The target is the N-terminal domain of the delta/epsilon subunit of the ATP synthase F1 complex, from a Bacillota bacterium. ATP synthase is the enzyme that makes most of a cell's ATP. Everything here, structures and binding outcomes alike, is computed; nothing has been measured.

Target sequence: MNNLFDVDIICDEKPTISFEATLINVKTSSGVRGIMANCDPVVAILIPSVIEIVKDNNRNKIRIGEGFLSFNKKATILVKDYEAI

The binder is a 115-residue nanobody, numbered sequentially along the chain.

Starting design: QVQLQESGGGLVQAGGSLRLSCAVSGIIFSKSIMYWYRQAPGKQRELVAIIIGEGLTTYADSAKGRFTISRDNTKNTVYLQMDNLKPEDTAVYYCNARRGSDEYWGQGTQVTVSS

The two are predicted to dock like this:
Amino acid sequence: MNNLFDVDIICDEKPTISFEATLINVKTSSGVRGIMANCDPVVAILIPSVIEIVKDNNRNKIRIGEGFLSFNKKATILVKDYEAI
Amino acid sequence: QVQLQESGGGLVQAGGSLRLSCAVSGIIFSKSIMYWYRQAPGKQRELVAIIIGEGLTTYADSAKGRFTISRDNTKNTVYLQMDNLKPEDTAVYYCNARRGSDEYWGQGTQVTVSS
């Protein structure tokens, strides 16, 4: 099994996006951060940016507004909006 | 003029399969988030699946493991492959597209699963 972890991207006006990833790259108020299943718990402020999502050598991108990341074995991303690129 | 047209619904026996299609025109399809919803008689419309970009997908619990959402940007079409269908999957299925603040709905296609 594996380096998969669950991710939820939540906002008020659109349905929650739920998926698995091996890596997500996010831009926080303190810099770029990569999240993997084995990372220690972390909480961060997210700036408006593009999230990169990696699973099975596939890369996906989604644009987000400002928000908040909470990771502890699962990533919860609370954002004002999300958009396709 | 934005148009979303669902097709592929019909009557199928339990355990069977159907593939729904939603042809999209009038918007930049590749930059739209595509959704499938369904509504059974007397129930609220519920989310079934989401696809963003090349293949970032989300499924409702009722659909996981049985349904697969996909898209073909060369045909401006989103699909819902429905396998191992159950009578409780009987509903009108709607496709929905969002881009920015704009939201568009199709007219729906009926899926009826007989026992």
């Amino acid at each position: 099994m594996n380096n998969l972890f669950d991710v939820d991207i939540i906002c008020d006006e659109k349905p929650t996006i739920s998926f698995e990833a091996t890596l997500i790259n996010v831009k926080t108020s303190s810099g770029v951060r990569g999240i993997m299943a084995n990372c220690d718990p972390v909480v961060a402020i997210l700036i408006p940016s593009v999230i990169e999502i990696v699973k099975d050598n596939n890369r996906n991108k989604i644009r987000i507004g400002e928000g908040f990341l909470s990771f502890n074995k699962k990533a919860t991303i609370l954002v004002k909006d999300y958009e396709a690129i | 003029q934005v148009q979303l047209q669902e097709s592929g619904g019909g009557l199928v026996q339990a355990g069977g399969s159907l593939r729904l299609s939603c042809a999209v025109s009038g918007i930049i399809f590749s930059k739209s988030i595509m959704y499938w919803y369904r509504q059974a008689p007397g129930k609220q419309r519920e989310l079934v699946a989401i696809i963003i970009g090349e293949g970032l997908t989300t499924y409702a619990d009722s659909a996981k493991g049985r349904f697969t959402i996909s898209r073909d940007n060369t045909k401006n079409t989103v699909y819902l492959q429905m396998d191992n269908l159950k009578p409780e999957d009987t509903a009108v299925y709607y496709c929905n597209a969002r881009r920015g603040s704009d939201e568009y709905w199709g007219q729906g296609t009926q899926v009826t699963v007989s026992s």

The site on the target is a strand surface with loops at its edge. It mixes greasy residues (Ile17, Phe19, Ile53, Ile62), an aromatic one (Tyr82), and polar or charged ones (Lys14, Lys55, Arg59, Asn60). In the starting model, the binder's CDR2 covers much of this surface: Ile52 and Leu56 pack on the greasy patch, Thr58 bonds through its side chain to the backbone of target Ser18, and Gly55 bonds through its own backbone to target Asn60. In CDR1, Tyr35 packs on target Pro15 and hydrogen-bonds to target Tyr82. In CDR3, Arg98 lies against target Lys14.

## Trial 1: K31V + I33P + G55P

Predicted binding change for K31V + I33P + G55P: a large decrease, so the starting design stays the running best. In CDR1, Ile33 packs on target Tyr82 and Glu83, and Lys31 grazes Ala84 and Ile85. The mutant has no reliable modelled pose, so its contacts can't be read. Proline stiffens the backbone, which may hurt at both 33 and 55.

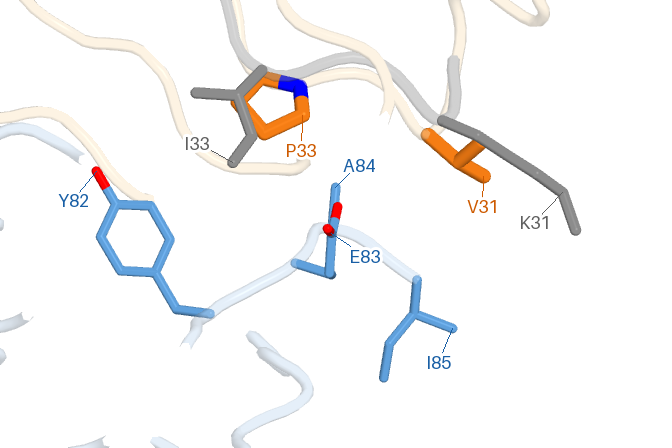
I33P and K31V laid onto the earlier design's pose, with old side chains gray, new ones orange, and the target's Tyr82, Glu83, Ala84 and Ile85 blue. Each close-up shows one of several predicted models, with close polar atoms joined by dashes; a bond that most other predictions lack is treated as absent in the text.

## Trial 2: I50T + E54Y + T57Y

Swap in I50T + E54Y + T57Y and the binder ends up much weaker, by prediction; the running best is kept. All three CDR2 residues touch the target only lightly beforehand: Ile50 at Pro15 and Thr16, Glu54 at Asn60, Thr57 at Ser18 and Phe19. The mutant can't be placed with confidence. Two bulky tyrosines may simply be hard to fit here.

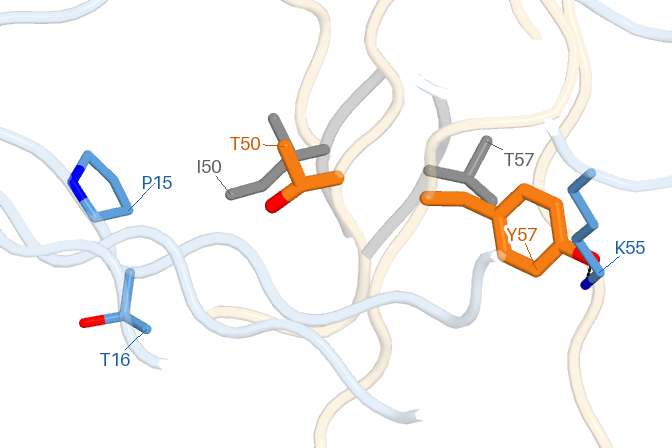
T57Y and I50T near the target's Pro15, Thr16 and Lys55.

## Trial 3: K31E + L56I + T57I

K31E + L56I + T57I appears, in the model, to improve binding to the target, and this mutant becomes the running best. Ile56 keeps Leu56's packing on target Phe19, Ile53 and Asn60 and adds Ile62. Glu31 and Ile57 make the same light contacts as their predecessors, while Gly100 in CDR3 loses a backbone bond to target Glu83. The extra greasy contact at 56 may help, but the three substitutions are not separated.

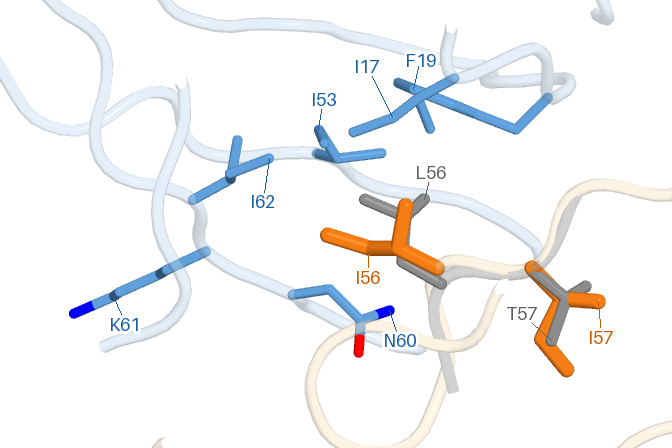
L56I and T57I near the target's Ile17, Phe19, Ile53, Asn60, Lys61 and Ile62.

## Trial 4: I33W + Y35N + I56L

The I33W + Y35N + I56L variant's predicted affinity probably sinks far below the running best, which stays. Trp33 gains packing on target Ile17 and Ile62, but Asn35 loses both the Pro15 packing and the Tyr82 hydrogen bond of Tyr35. Leu56 gives up Ile62 for Lys55, the binder shifts on the target, and Ile52 loses Ile62, Tyr82 and Ala84. Tryptophan's bulk may be what crowds Ile52 out.

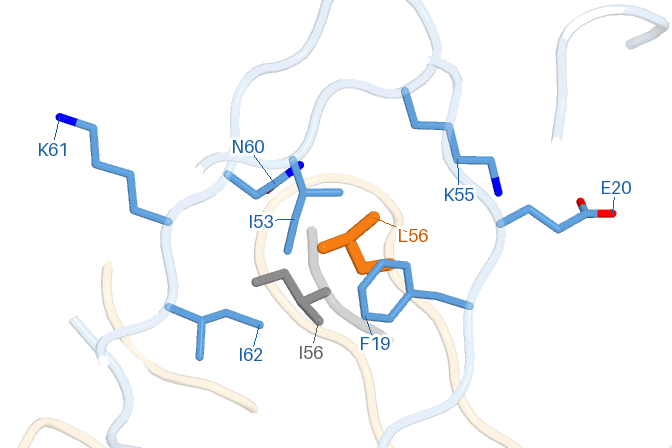
I56L near the target's Phe19, Glu20, Ile53, Lys55, Asn60, Lys61 and Ile62.

## Trial 5: E31G + I52G + G55R

Predicted binding change for E31G + I52G + G55R: a large decrease, with the running best unchanged. Before the change, Ile52 packs on target Ile17, Ile62, Tyr82 and Ala84, Gly55's backbone bonds to Asn60, and Glu31 grazes Ala84 and Ile85. No trustworthy pose comes back for the mutant. Glycine has no side chain to replace Ile52's greasy contacts, a likely part of the loss.

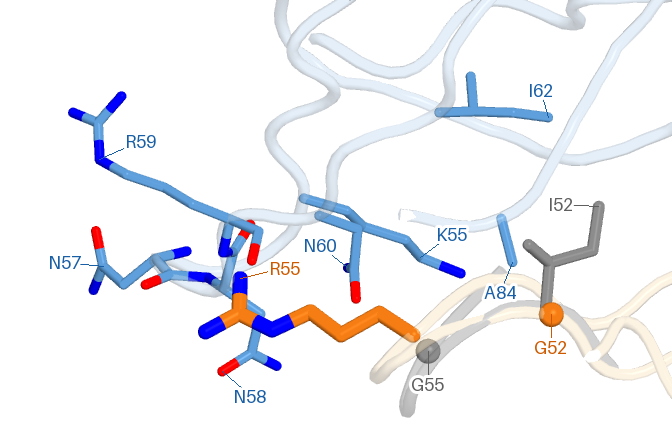
I52G and G55R laid onto the earlier design's pose, near the target's Lys55, Asn57, Asn58, Arg59, Asn60, Ile62 and Ala84.

## Trial 6: I52L + I57L + T58W

Swap in I52L + I57L + T58W and the binder is expected to end up far weaker; the running best holds. Ile52 and Thr58 both make firm contacts beforehand, Thr58 through its side-chain bond to the backbone of target Ser18, while Ile57 only brushes Ser18 and Phe19. The model finds no dependable pose. Large, aromatic tryptophan is probably a poor stand-in for small, polar threonine.

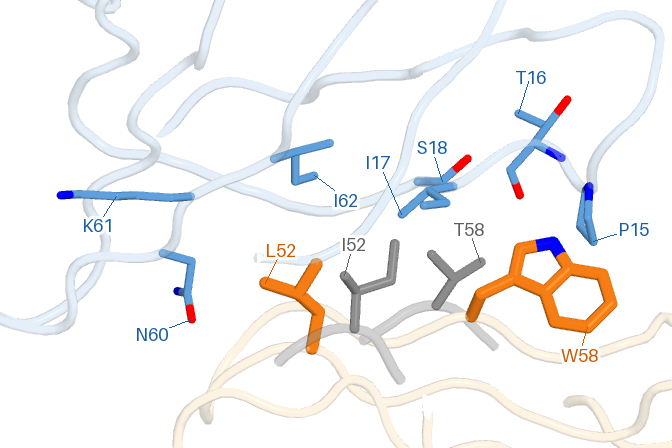
I52L and T58W near the target's Pro15, Thr16, Ile17, Ser18, Asn60, Lys61 and Ile62.

## Trial 7: S32R + I50L + T58I

S32R + I50L + T58I appears to impair binding to the target badly, by prediction, and is not carried forward. Ser32 in CDR1 grazes target Ala84, and Ile50 grazes Pro15 and Thr16. Thr58 is the firmer contact, and isoleucine's side chain cannot hydrogen-bond to Ser18 as threonine's does, a plausible reason for some of the drop. The mutant's own pose is too uncertain to confirm it.

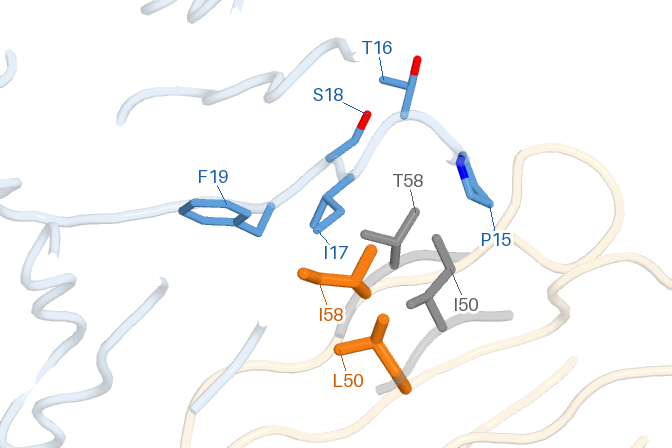
T58I and I50L near the target's Pro15, Thr16, Ile17, Ser18 and Phe19.

## Trial 8: E31K + G53T + I56L

The E31K + G53T + I56L variant's predicted affinity probably stays about level with the running best, which is retained. In CDR2, Gly53 has no steady contact, whereas Thr53 hydrogen-bonds to target Asn60. Leu56 loses Ile62, and Ile52 loses Ile62 and Tyr82. Lys31 touches the target as lightly as Glu31 does. The new polar contact may offset the lost greasy ones.

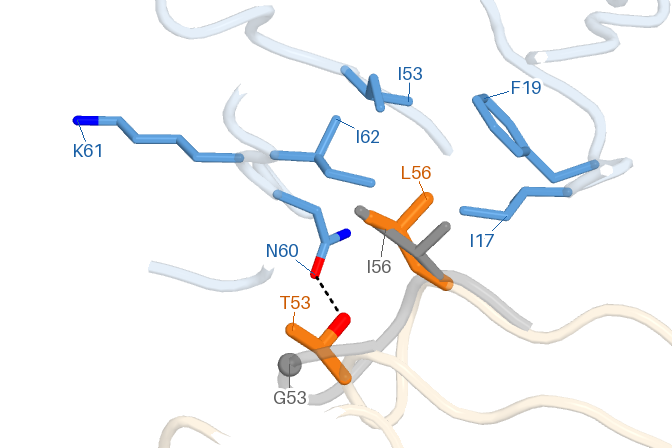
I56L and G53T near the target's Ile17, Phe19, Ile53, Asn60, Lys61 and Ile62.

## Trial 9: E31Y + Y35Q + G100Y

Predicted binding change for E31Y + Y35Q + G100Y: a decrease, so the running best stays. Tyr100 gains packing on target Glu83 and a backbone bond to it, and Tyr31 still only grazes Ala84 and Ile85. Gln35, however, barely reaches Pro15 and loses the bond to Tyr82. Glutamine lacks tyrosine's aromatic ring, which may cost more than Tyr100 returns.

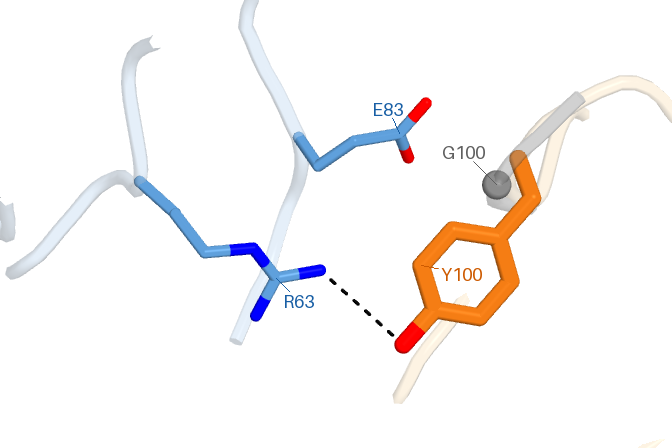
G100Y near the target's Arg63 and Glu83.

## Trial 10: I50L + I52M + G55R

Swap in I50L + I52M + G55R and the binder ends up far weaker in the prediction; the running best remains. Leu50 now packs on target Ile17, but Met52 keeps only Ile62 of Ile52's four partners. Arg55 packs on Asn58 and loses Gly55's backbone bond to Asn60, while Ile56 loses Ile53 and Ile62. Arginine's positive charge may also be unwelcome in a region that holds target Lys55 and Arg59.

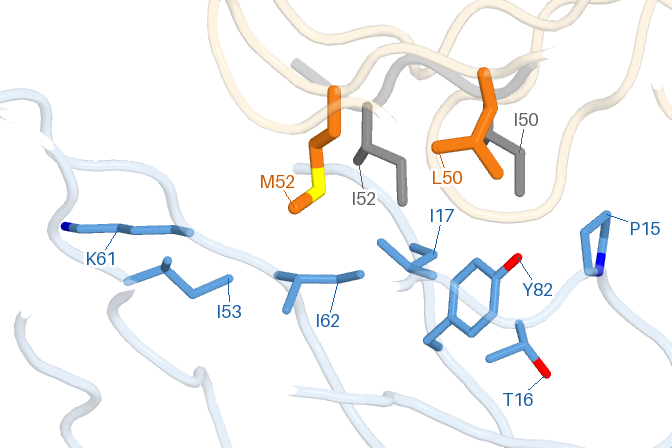
I52M and I50L near the target's Pro15, Thr16, Ile17, Ile53, Lys61, Ile62 and Tyr82.

## Trial 11: I56F + I57L + G100V

I56F + I57L + G100V appears, by prediction, to impair binding to the target severely, and the running best is kept. Ile56 packs on target Phe19, Ile53, Asn60 and Ile62 beforehand; Ile57 and Gly100 make only light contacts. With no settled pose, the new contacts are unknown. Phenylalanine's larger, flat ring may not fit where isoleucine does.

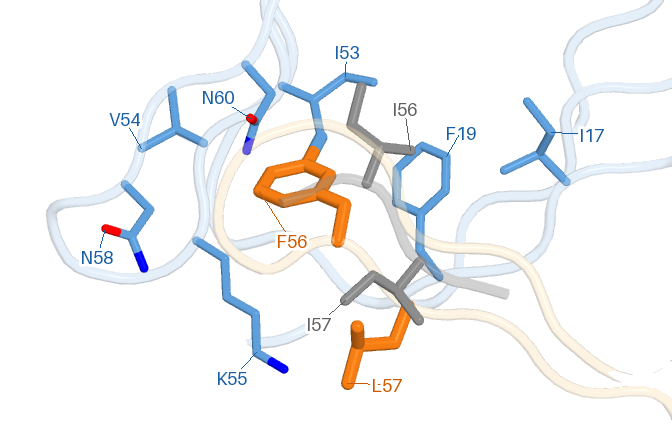
I56F and I57L near the target's Ile17, Phe19, Ile53, Val54, Lys55, Asn58 and Asn60.

## Trial 12: I33T + G55I + R98W

The I33T + G55I + R98W variant's predicted affinity probably rises above the running best, and this mutant replaces it. Ile55 packs on target Ile53, Val54, Lys55, Asn58, Arg59 and Asn60 while keeping the backbone bond to Asn60. Thr33 only grazes what Ile33 packs on, and Trp98 stays against Lys14. Ile52 loses Ile17, and Ile56 loses Ile62. The likeliest source of the gain is a greasy side chain at 55 where glycine has none, though no variant isolates it.

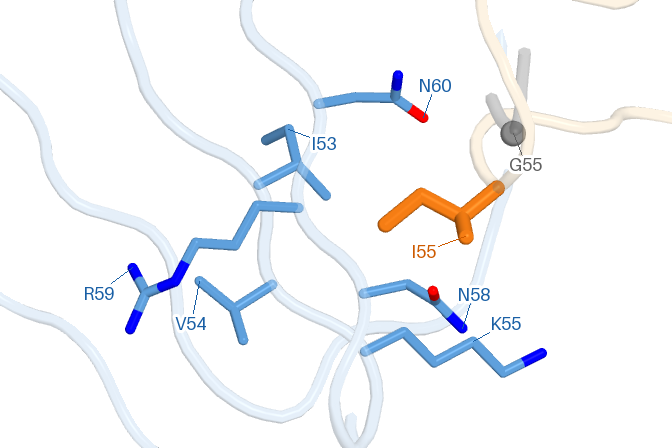
G55I near the target's Ile53, Val54, Lys55, Asn58, Arg59 and Asn60.

## Trial 13: I55T + T58V + G100H

Predicted binding change for I55T + T58V + G100H: a large decrease, leaving the running best in place. Thr55 has no steady contact, losing all of Ile55's packing and its backbone bond. Val58 packs on target Pro15 and Ile17 but loses the bond to Ser18, His100 touches nothing steadily, and the binder shifts. Threonine is smaller and more polar than isoleucine, which may explain the loss at 55.

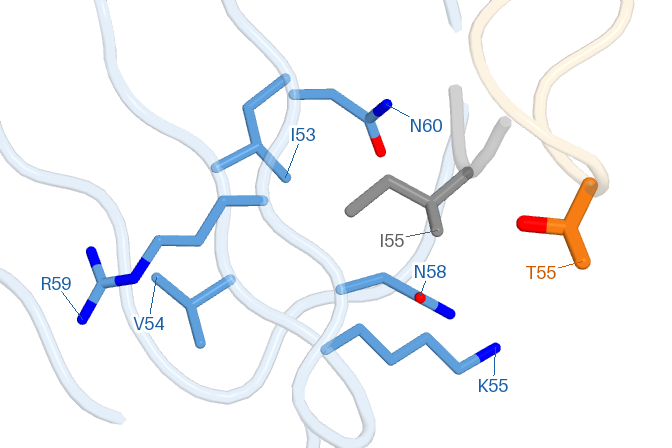
I55T near the target's Ile53, Val54, Lys55, Asn58, Arg59 and Asn60.

## Trial 14: E31F + I55L + T58N

Swap in E31F + I55L + T58N and the modelled binder ends up far weaker, so the running best stands. Leu55 packs only on target Asn60, and Asn58 merely grazes the strand without the Ser18 bond. Phe31 loses Glu31's packing on Ile85, and Ile56 loses Phe19 and Ile53. Leucine is as greasy as isoleucine, so the different branching may matter at 55.

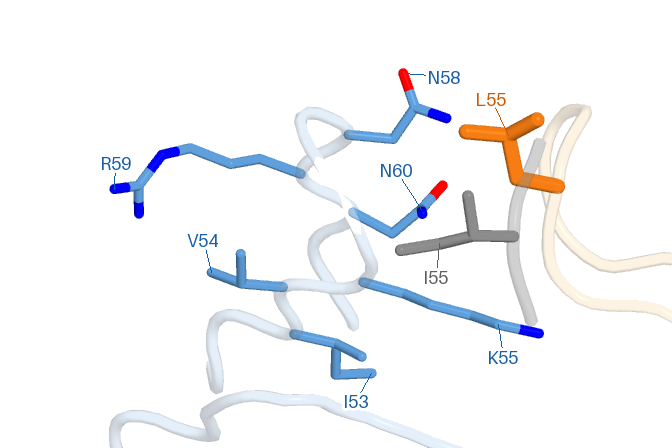
I55L near the target's Ile53, Val54, Lys55, Asn58, Arg59 and Asn60.

## Trial 15: S30K + G53S + D102S

S30K + G53S + D102S appears, in the prediction, to improve binding to the target, and this mutant becomes the running best. Ser53 now packs on target Asn60, which Gly53 only grazes. Lys30 in CDR1 touches Ala84 and Ile85 lightly, and residue 102 in CDR3 has no steady contact before or after. Glu54 and Ile55 lose backbone bonds to Asn60. A small polar side chain may suit Asn60, but the contacts don't fully explain the gain.

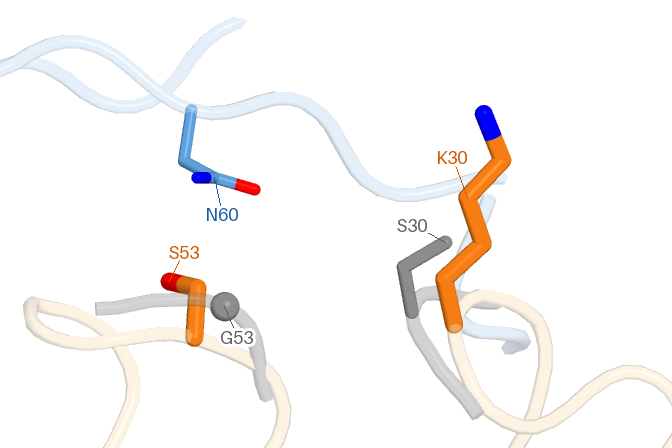
G53S and S30K, with the target's Asn60.

## Trial 16: K30R + S53V + I56L

The K30R + S53V + I56L variant's predicted affinity probably sinks far below the running best, which is kept. Val53 still packs on target Asn60, Leu56 even adds Ile62, and Arg30 grazes the same residues as Lys30. Glu31 loses Ile85, and Ile55 loses Arg59. Valine puts a nonpolar group beside a polar asparagine, a possible cost, but the contacts don't account for so large a drop.

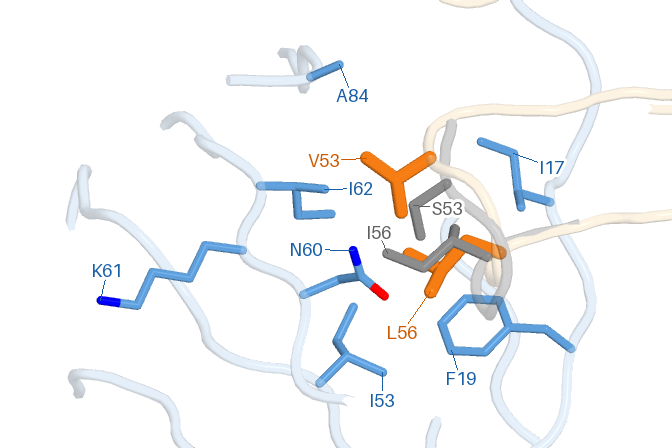
I56L and S53V near the target's Ile17, Phe19, Ile53, Asn60, Lys61, Ile62 and Ala84.

## Trial 17: S32N + T33I + Y35R

Predicted binding change for S32N + T33I + Y35R: a large decrease, and the running best is unchanged. Ile33 regains packing on target Tyr82, and Asn32 grazes Ala84 as Ser32 does. Arg35 has no steady contact, so the Pro15 packing and Tyr82 bond are gone, and framework residue Leu47 loses Pro15 too. Charged, non-aromatic arginine is probably a poor replacement for tyrosine.

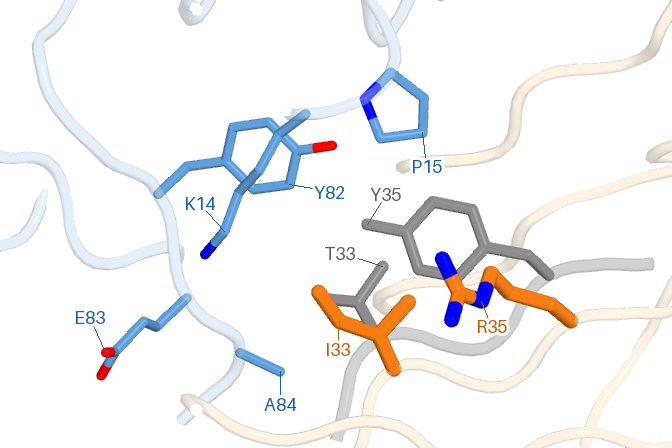
T33I and Y35R near the target's Lys14, Pro15, Tyr82, Glu83 and Ala84.

## Trial 18: E31Q + I50S + I57P

Swap in E31Q + I50S + I57P and the binder is predicted to end up far weaker; the running best is retained. Ser50 only grazes target Ile17, on which Ile50 packs. Pro57 touches Ser18 alone, Gln31 loses its packing on Ile85, and Ile55 loses Ile53 and Val54. Serine is small and polar, so it probably can't fill isoleucine's greasy role at 50.

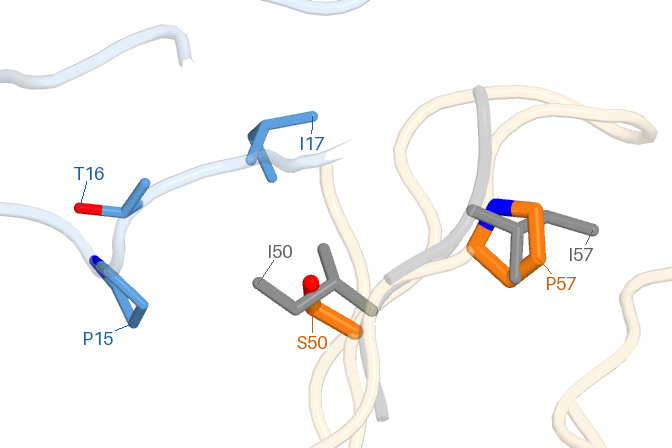
I50S and I57P near the target's Pro15, Thr16 and Ile17.

## Final design

The overall best is the trial 15 mutant, predicted to bind far more strongly than the starting design, with a confidently modelled interface. It carries S30K + K31E + I33T + G53S + G55I + L56I + T57I + R98W + D102S.

Final sequence: QVQLQESGGGLVQAGGSLRLSCAVSGIIFKESTMYWYRQAPGKQRELVAIIISEIIITYADSAKGRFTISRDNTKNTVYLQMDNLKPEDTAVYYCNAWRGSSEYWGQGTQVTVSS

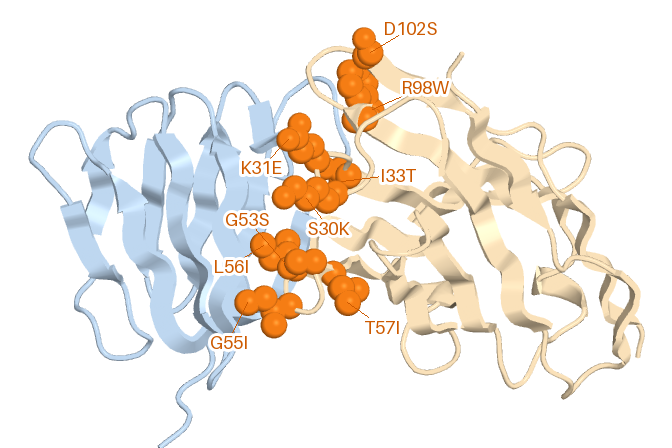
The whole final complex, with the target pale blue, the binder pale orange, and side chains that differ from the start shown as orange spheres.

## What this target wants from a binder

The predictions favor a CDR2 that is greasy where it meets the strands and polar at chosen points. Position 55 favors isoleucine: proline, arginine, threonine and leucine all appear in much weaker mutants. Position 52 also favors isoleucine, with glycine, leucine and methionine faring badly, and so does 50. At 56, isoleucine is the safer choice, but leucine once comes out level, so the preference is uncertain.

Threonine at 58 looks worth keeping for its side-chain bond to target Ser18; every replacement comes with a large predicted loss. Tyrosine at 35 likewise serves target Pro15 and Tyr82, and no substitute keeps both contacts. At 53, small polar side chains do well beside target Asn60, while valine does not. Tryptophan at 98, against target Lys14, is tried only once, in a winning combination.

What to avoid, on this evidence, is proline in the contact loops, arginine at 55, and bulk at 58. Because substitutions always come in threes, each of these lessons is a lead to test singly, not a settled rule.